User: A lone tyrosine is the only aromatic residue in this site on a Peribacillus C40 family peptidase. What does the site want from a nanobody?

Target: MEAASYHTKAIKVAKSELGTKYKTGGISSSGFDCSGLVKYSYQKAGKNLPRTAADIYKIGKKVKSVQKGDLMFFAPNEAKKPTHVAIYIGNNEFIHSSSSKGVSYAKTIIVIESQSILVRSVYNRRKSSLM

Starting nanobody: EVQLLESGGGLVQPGGSLRLSCAASGFKSDESSDSWVRQAPGKGPEWVSGIDSDGPETYYADSVKGRFTISRDNSKNTLYLQMNSLRAEDTAVYYCARVVLDGDDNLRIYRGQGTLVTVSS

The predicted pose of the binder on its target:
């Protein structure tokens, strides 16, 4: 049973959309932009997120280390104003909707050498402590 | 300062074995996502194997599955790669790579100078 695991569900939803095309403003299986995929995936898992990468970043929580389900934010010039967001799925790998490939995987170790990546969690593993 | 130092490379015959080590300082292994990456002469980097900060799960490229084993000793902050049944195509410089979060929530990659593995044909 996986009823209490938000990030496991969100990853499963995102993976089910592999190959879905990029669409500016898209928030459904007919097409996603970067934050649209993240919002859709977490909404299906029971967590409502803001619409844009920057706003999701603002409500995210600092973490000590990257874990599956954490969000990766791509910010040019280390300005901490993210323009892209992805879901970390473990093994130095993330899933995102990119303008060139739609919903697809990429390796953080290859991408991190060319971009600044910030990490935040939008999921609290101790759900009872939130009440 | 974060430092990574690979060792254990050398010349080995096809079918032989080597064990690579990567001694790390600055960040603990349970705070990092660790990988081995190799680069053969004239080719781009190839991810070989990885282990995440939060789990016992280990991952392998298809080209090395069943022959290579990644492990780490958190008490020594050391990453290992056991390479068995080596083939000529495994000839490369092997790098360990450590991905961590810094104090400003930025992902940082640290990579050693590499250790050369040569498998003679």

Advisor: Every structure and outcome here is computed, not measured. Numbering runs sequentially along each chain, without an antibody scheme. The binder's CDR2 loop meets that tyrosine, target Tyr88, while CDR3 lies across valines and isoleucines and pairs with a target strand.

User: What does D54L+V99S do?

Advisor: Predicted binding stays level, so the start remains the working design. In CDR2, Leu54 rests against target Gln67 as the aspartate does. In CDR3, Ser99 turns a glancing contact with target Asn92 into a hydrogen bond, but binder Leu107 loses target Ile112 and Val119, perhaps offsetting it.

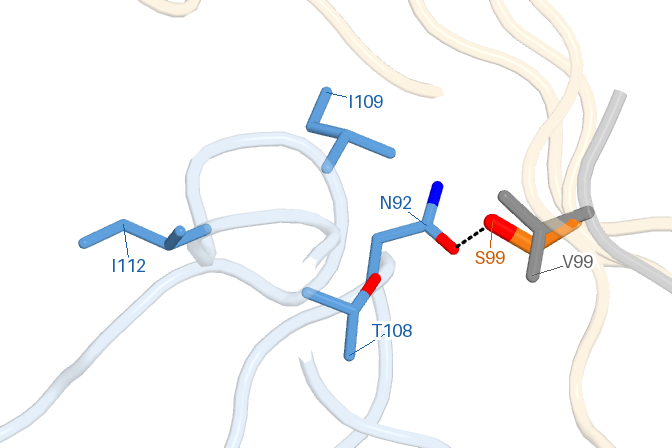
V99S near target Asn92, Thr108, Ile109 and Ile112, with the old side chain gray, the new orange and target residues blue. In every panel, a dashed line is a polar contact in that particular model; the description keeps to bonds found in a majority of the models.

User: And E31S+D52S?

Advisor: This design is inferior by the score. It removes the CDR1 carboxylate that pairs with target Lys64, and the CDR2 carboxylate that bonds to target Tyr88 and the Asn91 backbone. No reliable structure emerges, and neither swap can be blamed alone.

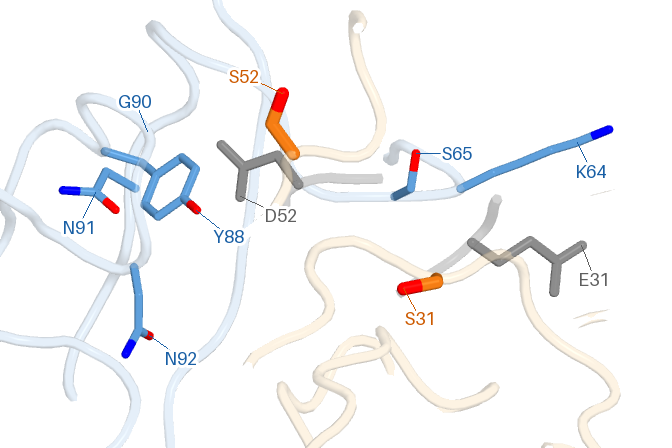
E31S+D52S amid target Lys64, Tyr88, Gly90 and Asn91.

User: What about D52N alone?

Advisor: It is expected to reduce affinity. Asparagine keeps aspartate's shape but drops the charge and turns an acceptor into a donor. Its placement is uncertain, so contacts cannot explain the loss.

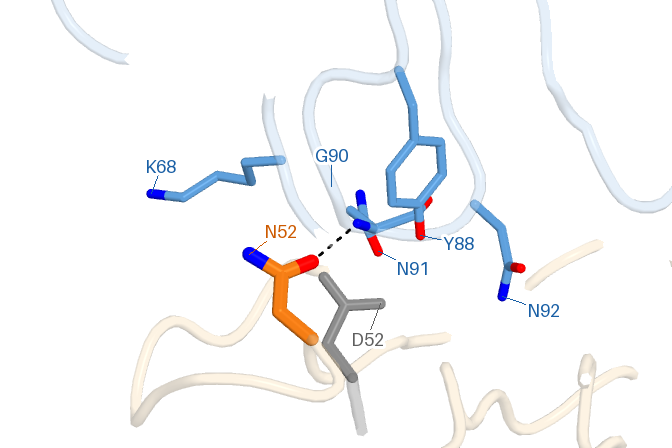
D52N beside target Tyr88, Gly90 and Asn91.

User: How does S33N+I109Y fare?

Advisor: It is predicted to boost binding greatly and becomes the working design. In CDR1, Ser33 only grazes the target, whereas the longer Asn33 hydrogen-bonds to target Tyr88 and the Val66 backbone. In CDR3, Tyr109 keeps the isoleucine's contacts with target Ile109 and Ile112 and extends along their helix to Glu113. Either swap, or both, could be responsible.

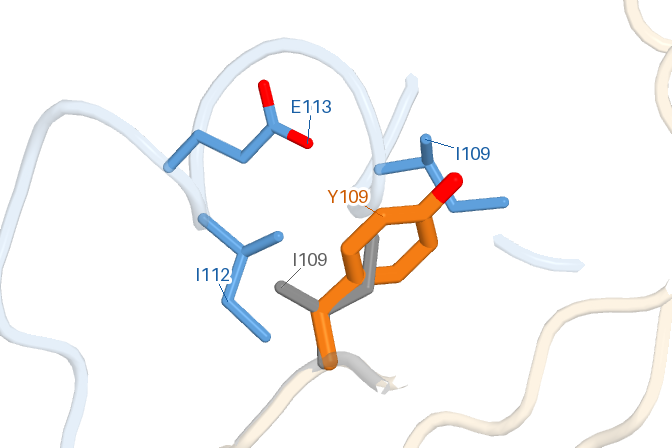
Binder I109Y against target Ile109, Ile112 and Glu113.

User: What happens with D105G?

Advisor: Expected affinity hardly moves, and the swap is not kept. This CDR3 position loses its salt bridge to target Arg120 and its contact with Lys62, but retains the backbone bond to target Val119. The backbone pairing may matter more than the charge.

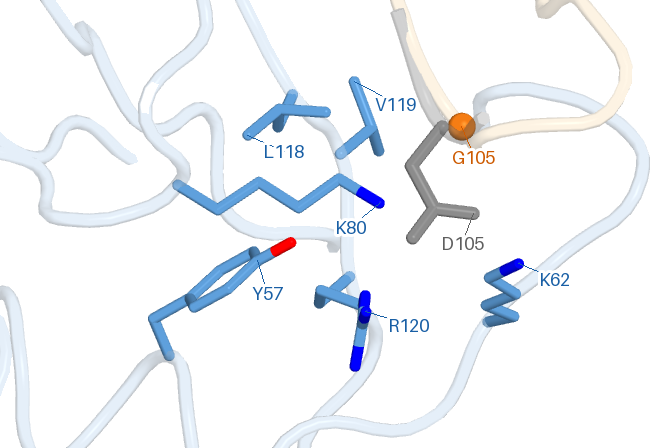
D105G near target Lys62, Val119 and Arg120.

User: And N33W+Y59Q?

Advisor: By the model, this design is less likely to bind. Trp33 presses against target Val66, Tyr88, Asn92 and Thr108 without asparagine's hydrogen bonds. In CDR2, Gln59 still touches target Asn91 but lacks tyrosine's bond to Lys68. Added bulk apparently fails to make up for these polar contacts.

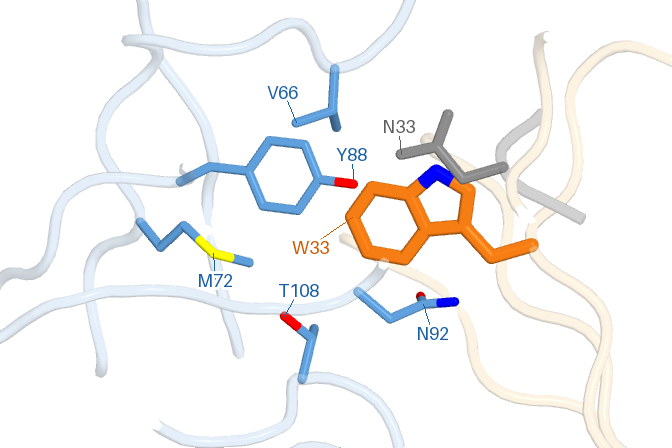
N33W among target Val66, Tyr88, Asn92 and Thr108.

User: What does Y59I do?

Advisor: It is comparable by the score, so Tyr59 stays. Isoleucine keeps the contact with target Asn91 and gives up the bond to Lys68, suggesting that this bond is dispensable.

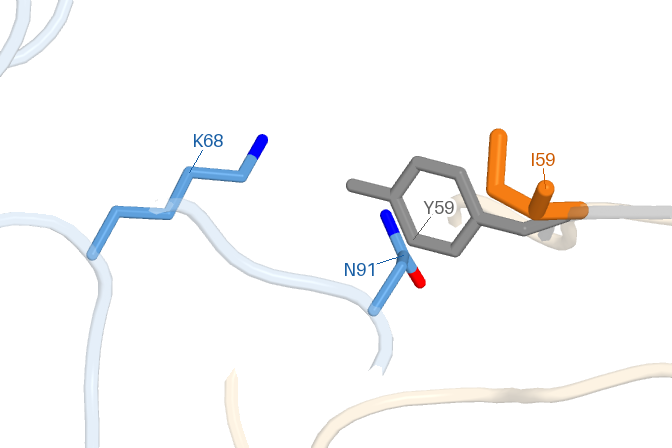
Y59I beside target Lys68 and Asn91.

User: How about N33S+N106D?

Advisor: The pair is expected to reduce affinity sharply. Ser33 loses the bonds to target Val66 and Tyr88, while CDR3 position 106 only brushes the target before and after. That points toward Asn33 as the important residue, although the added negative charge may contribute.

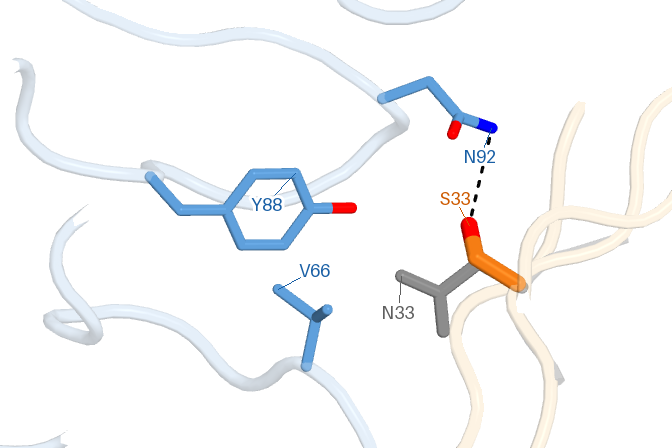
N33S near target Val66, Tyr88 and Asn92.

User: And D52A?

Advisor: Binding is about as likely as before, by the model, and Asp52 is retained. Alanine loses the bonds to target Tyr88 and the Asn91 backbone, and binder Asn33 also lets go of Tyr88. New contacts may compensate, with binder Val99 meeting target Ile112 and binder Leu107 meeting target Val66.

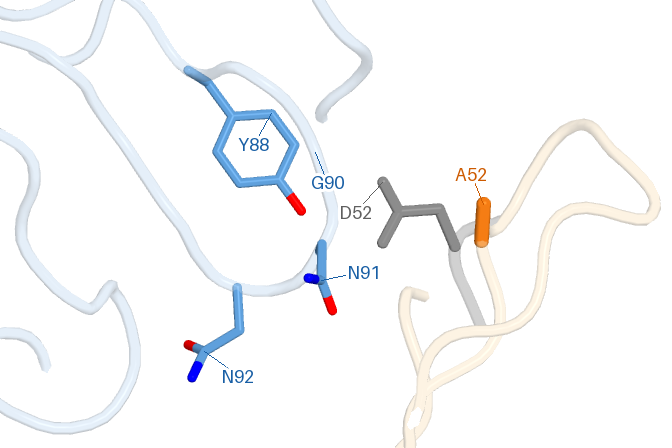
D52A beside target Tyr88, Gly90, Asn91 and Asn92.

User: What comes of S35G?

Advisor: It is superior by the score and becomes the working design. Ser35 in CDR1 skims target Ile109, and glycine makes no lasting contact. Framework Trp47, however, now rests on target Ile109 and hydrogen-bonds to Asn91 instead of leaning on it. Removing the serine side chain may give the tryptophan room to settle.

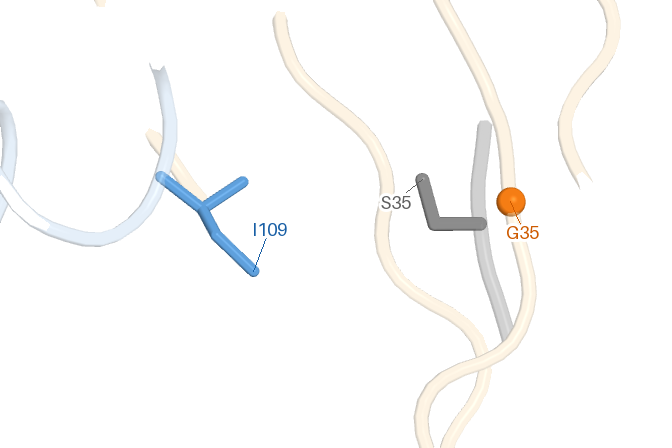
S35G near target Ile109.

User: What about D52S+R108K?

Advisor: Together they are predicted to diminish binding. Ser52 loses the bonds to target Tyr88 and Asn91, while CDR3 position 108 grazes target Ile112 with either residue. The tolerated Ala52 loses the same bonds, so these contacts do not fully explain the decline.

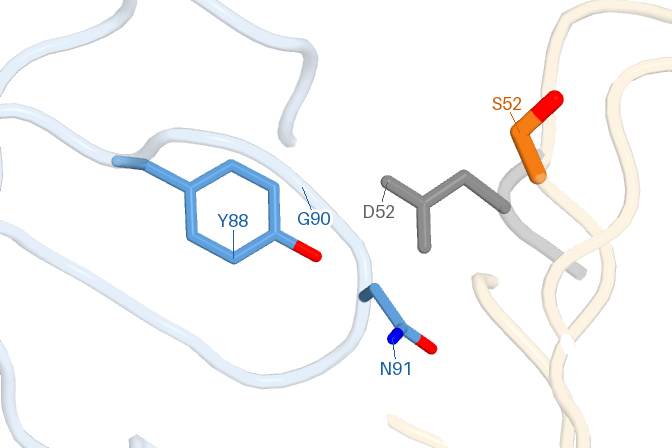
D52S beside target Tyr88, Gly90 and Asn91.

User: And S53R+Y109F?

Advisor: This design is far inferior by the score. In CDR2, Arg53 keeps serine's bond to target Ser65 but brings positive charge near target Arg125. Phe109 covers the same helix residues as tyrosine. Repulsion is a plausible cause, though the missing hydroxyl cannot be excluded.

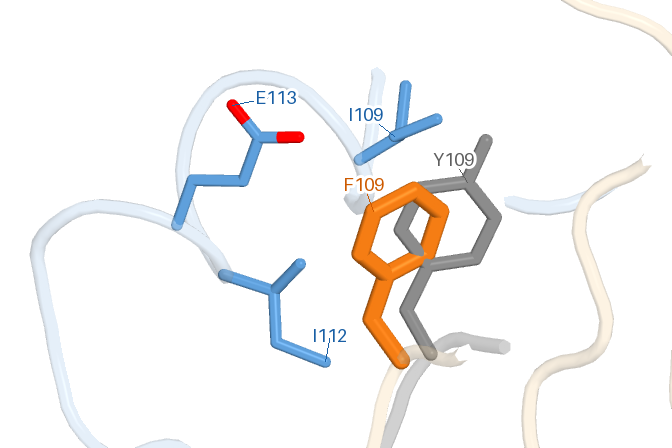
Binder Y109F against target Ile109, Ile112 and Glu113.

User: How does Y109E fare?

Advisor: It is expected to reduce affinity. Glutamate still touches target Ile109 and Ile112, but puts a negative charge beside target Glu113, where the ring otherwise rests. Both repulsion and a smaller nonpolar surface probably count against it.

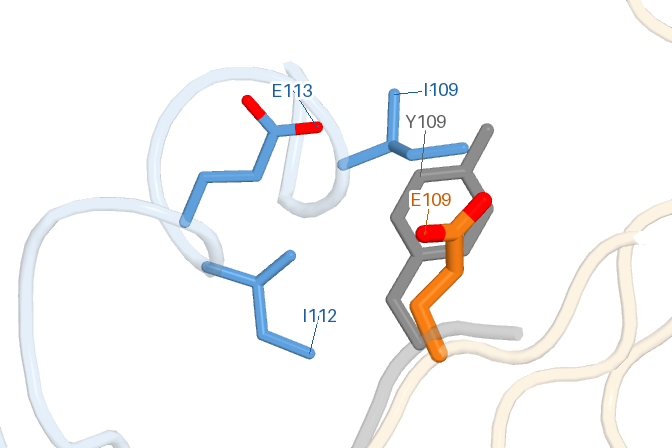
Binder Y109E beside target Ile109, Ile112 and Glu113.

User: What does Y59K+L101Y do?

Advisor: The design is far less likely to bind, by the model. In the working design, Tyr59 lies against target Asn91, and CDR3's Leu101 nestles among target Val63, Ser65, Val66 and Val119. A tyrosine might crowd that hollow, but with paired swaps and no dependable structure, this is conjecture.

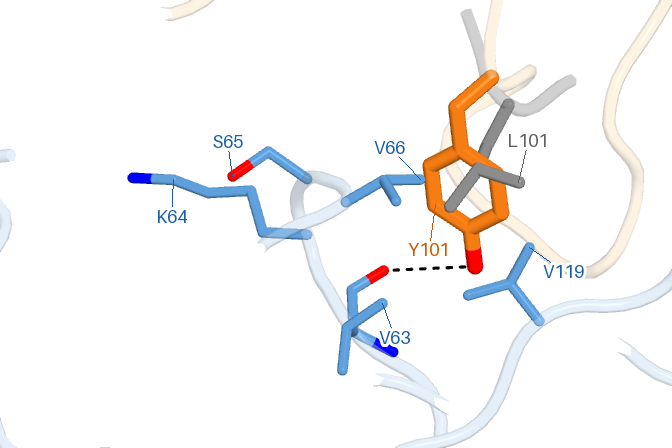
L101Y among target Val63, Ser65, Val66 and Val119.

User: And L101G?

Advisor: It is predicted to diminish binding greatly. Glycine forms a backbone bond with target Lys64 but gives up all of leucine's packing. Burying nonpolar surface among the valines appears to be worth much more than that bond.

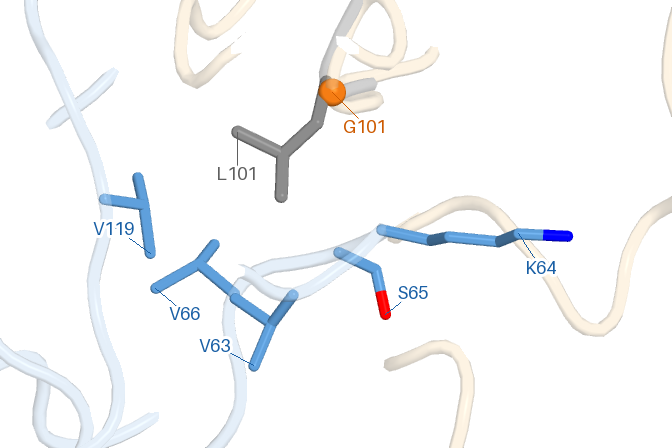
L101G near target Val63, Lys64, Val66 and Val119.

User: What about Y59S?

Advisor: By the score, it is inferior. Serine still touches target Asn91, but binder Trp47 loses its bond to that residue, and binder Ser53 its bond to target Ser65. Since isoleucine is tolerated, a larger nonpolar surface here may help hold the interface in place.

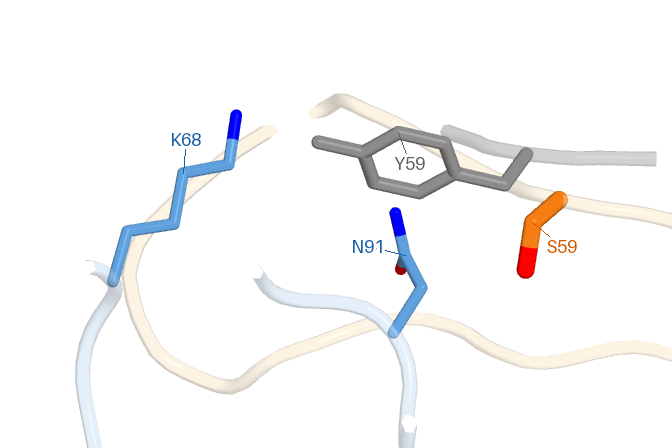
Y59S beside target Lys68 and Asn91.

User: Which design is best overall?

Advisor: The working design, carrying S33N+S35G+I109Y, is far superior to the start by the score, and its interface is predicted with confidence.

Its sequence: EVQLLESGGGLVQPGGSLRLSCAASGFKSDESNDGWVRQAPGKGPEWVSGIDSDGPETYYADSVKGRFTISRDNSKNTLYLQMNSLRAEDTAVYYCARVVLDGDDNLRYYRGQGTLVTVSS

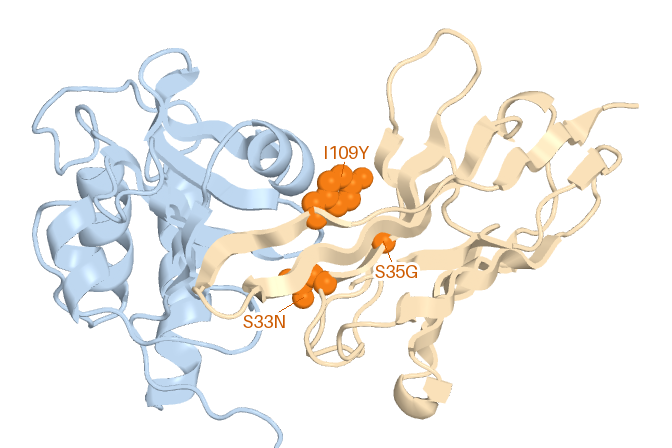
The final complex, with the target pale blue, the binder pale orange and side chains that differ from the start as orange spheres.

User: So what does this target want from a binder?

Advisor: The predictions favor nonpolar packing flanked by hydrogen bonds. Binder Leu101 fills the hollow among the target's valines, and binder Tyr109 covers the helix at target Ile109, Ile112 and Glu113. Binder Asn33 bridges target Val66 and Tyr88, though its value is inferred only from paired swaps. The backbone at binder positions 105 and 107 pairs with the target strand, and the side chain at 105 appears optional.

Elsewhere in the binder, they favor glycine at 35 and a sizeable side chain, tyrosine or isoleucine, at 59. Aspartate is a dependable choice at 52, where alanine is tolerated in one background and asparagine is disfavored in another.

They disfavor stripping the side chain from binder position 101, shrinking 59 to serine and placing an acid beside target Glu113. Less certainly, they also disfavor tryptophan at binder position 33 and positive charge near target Arg125.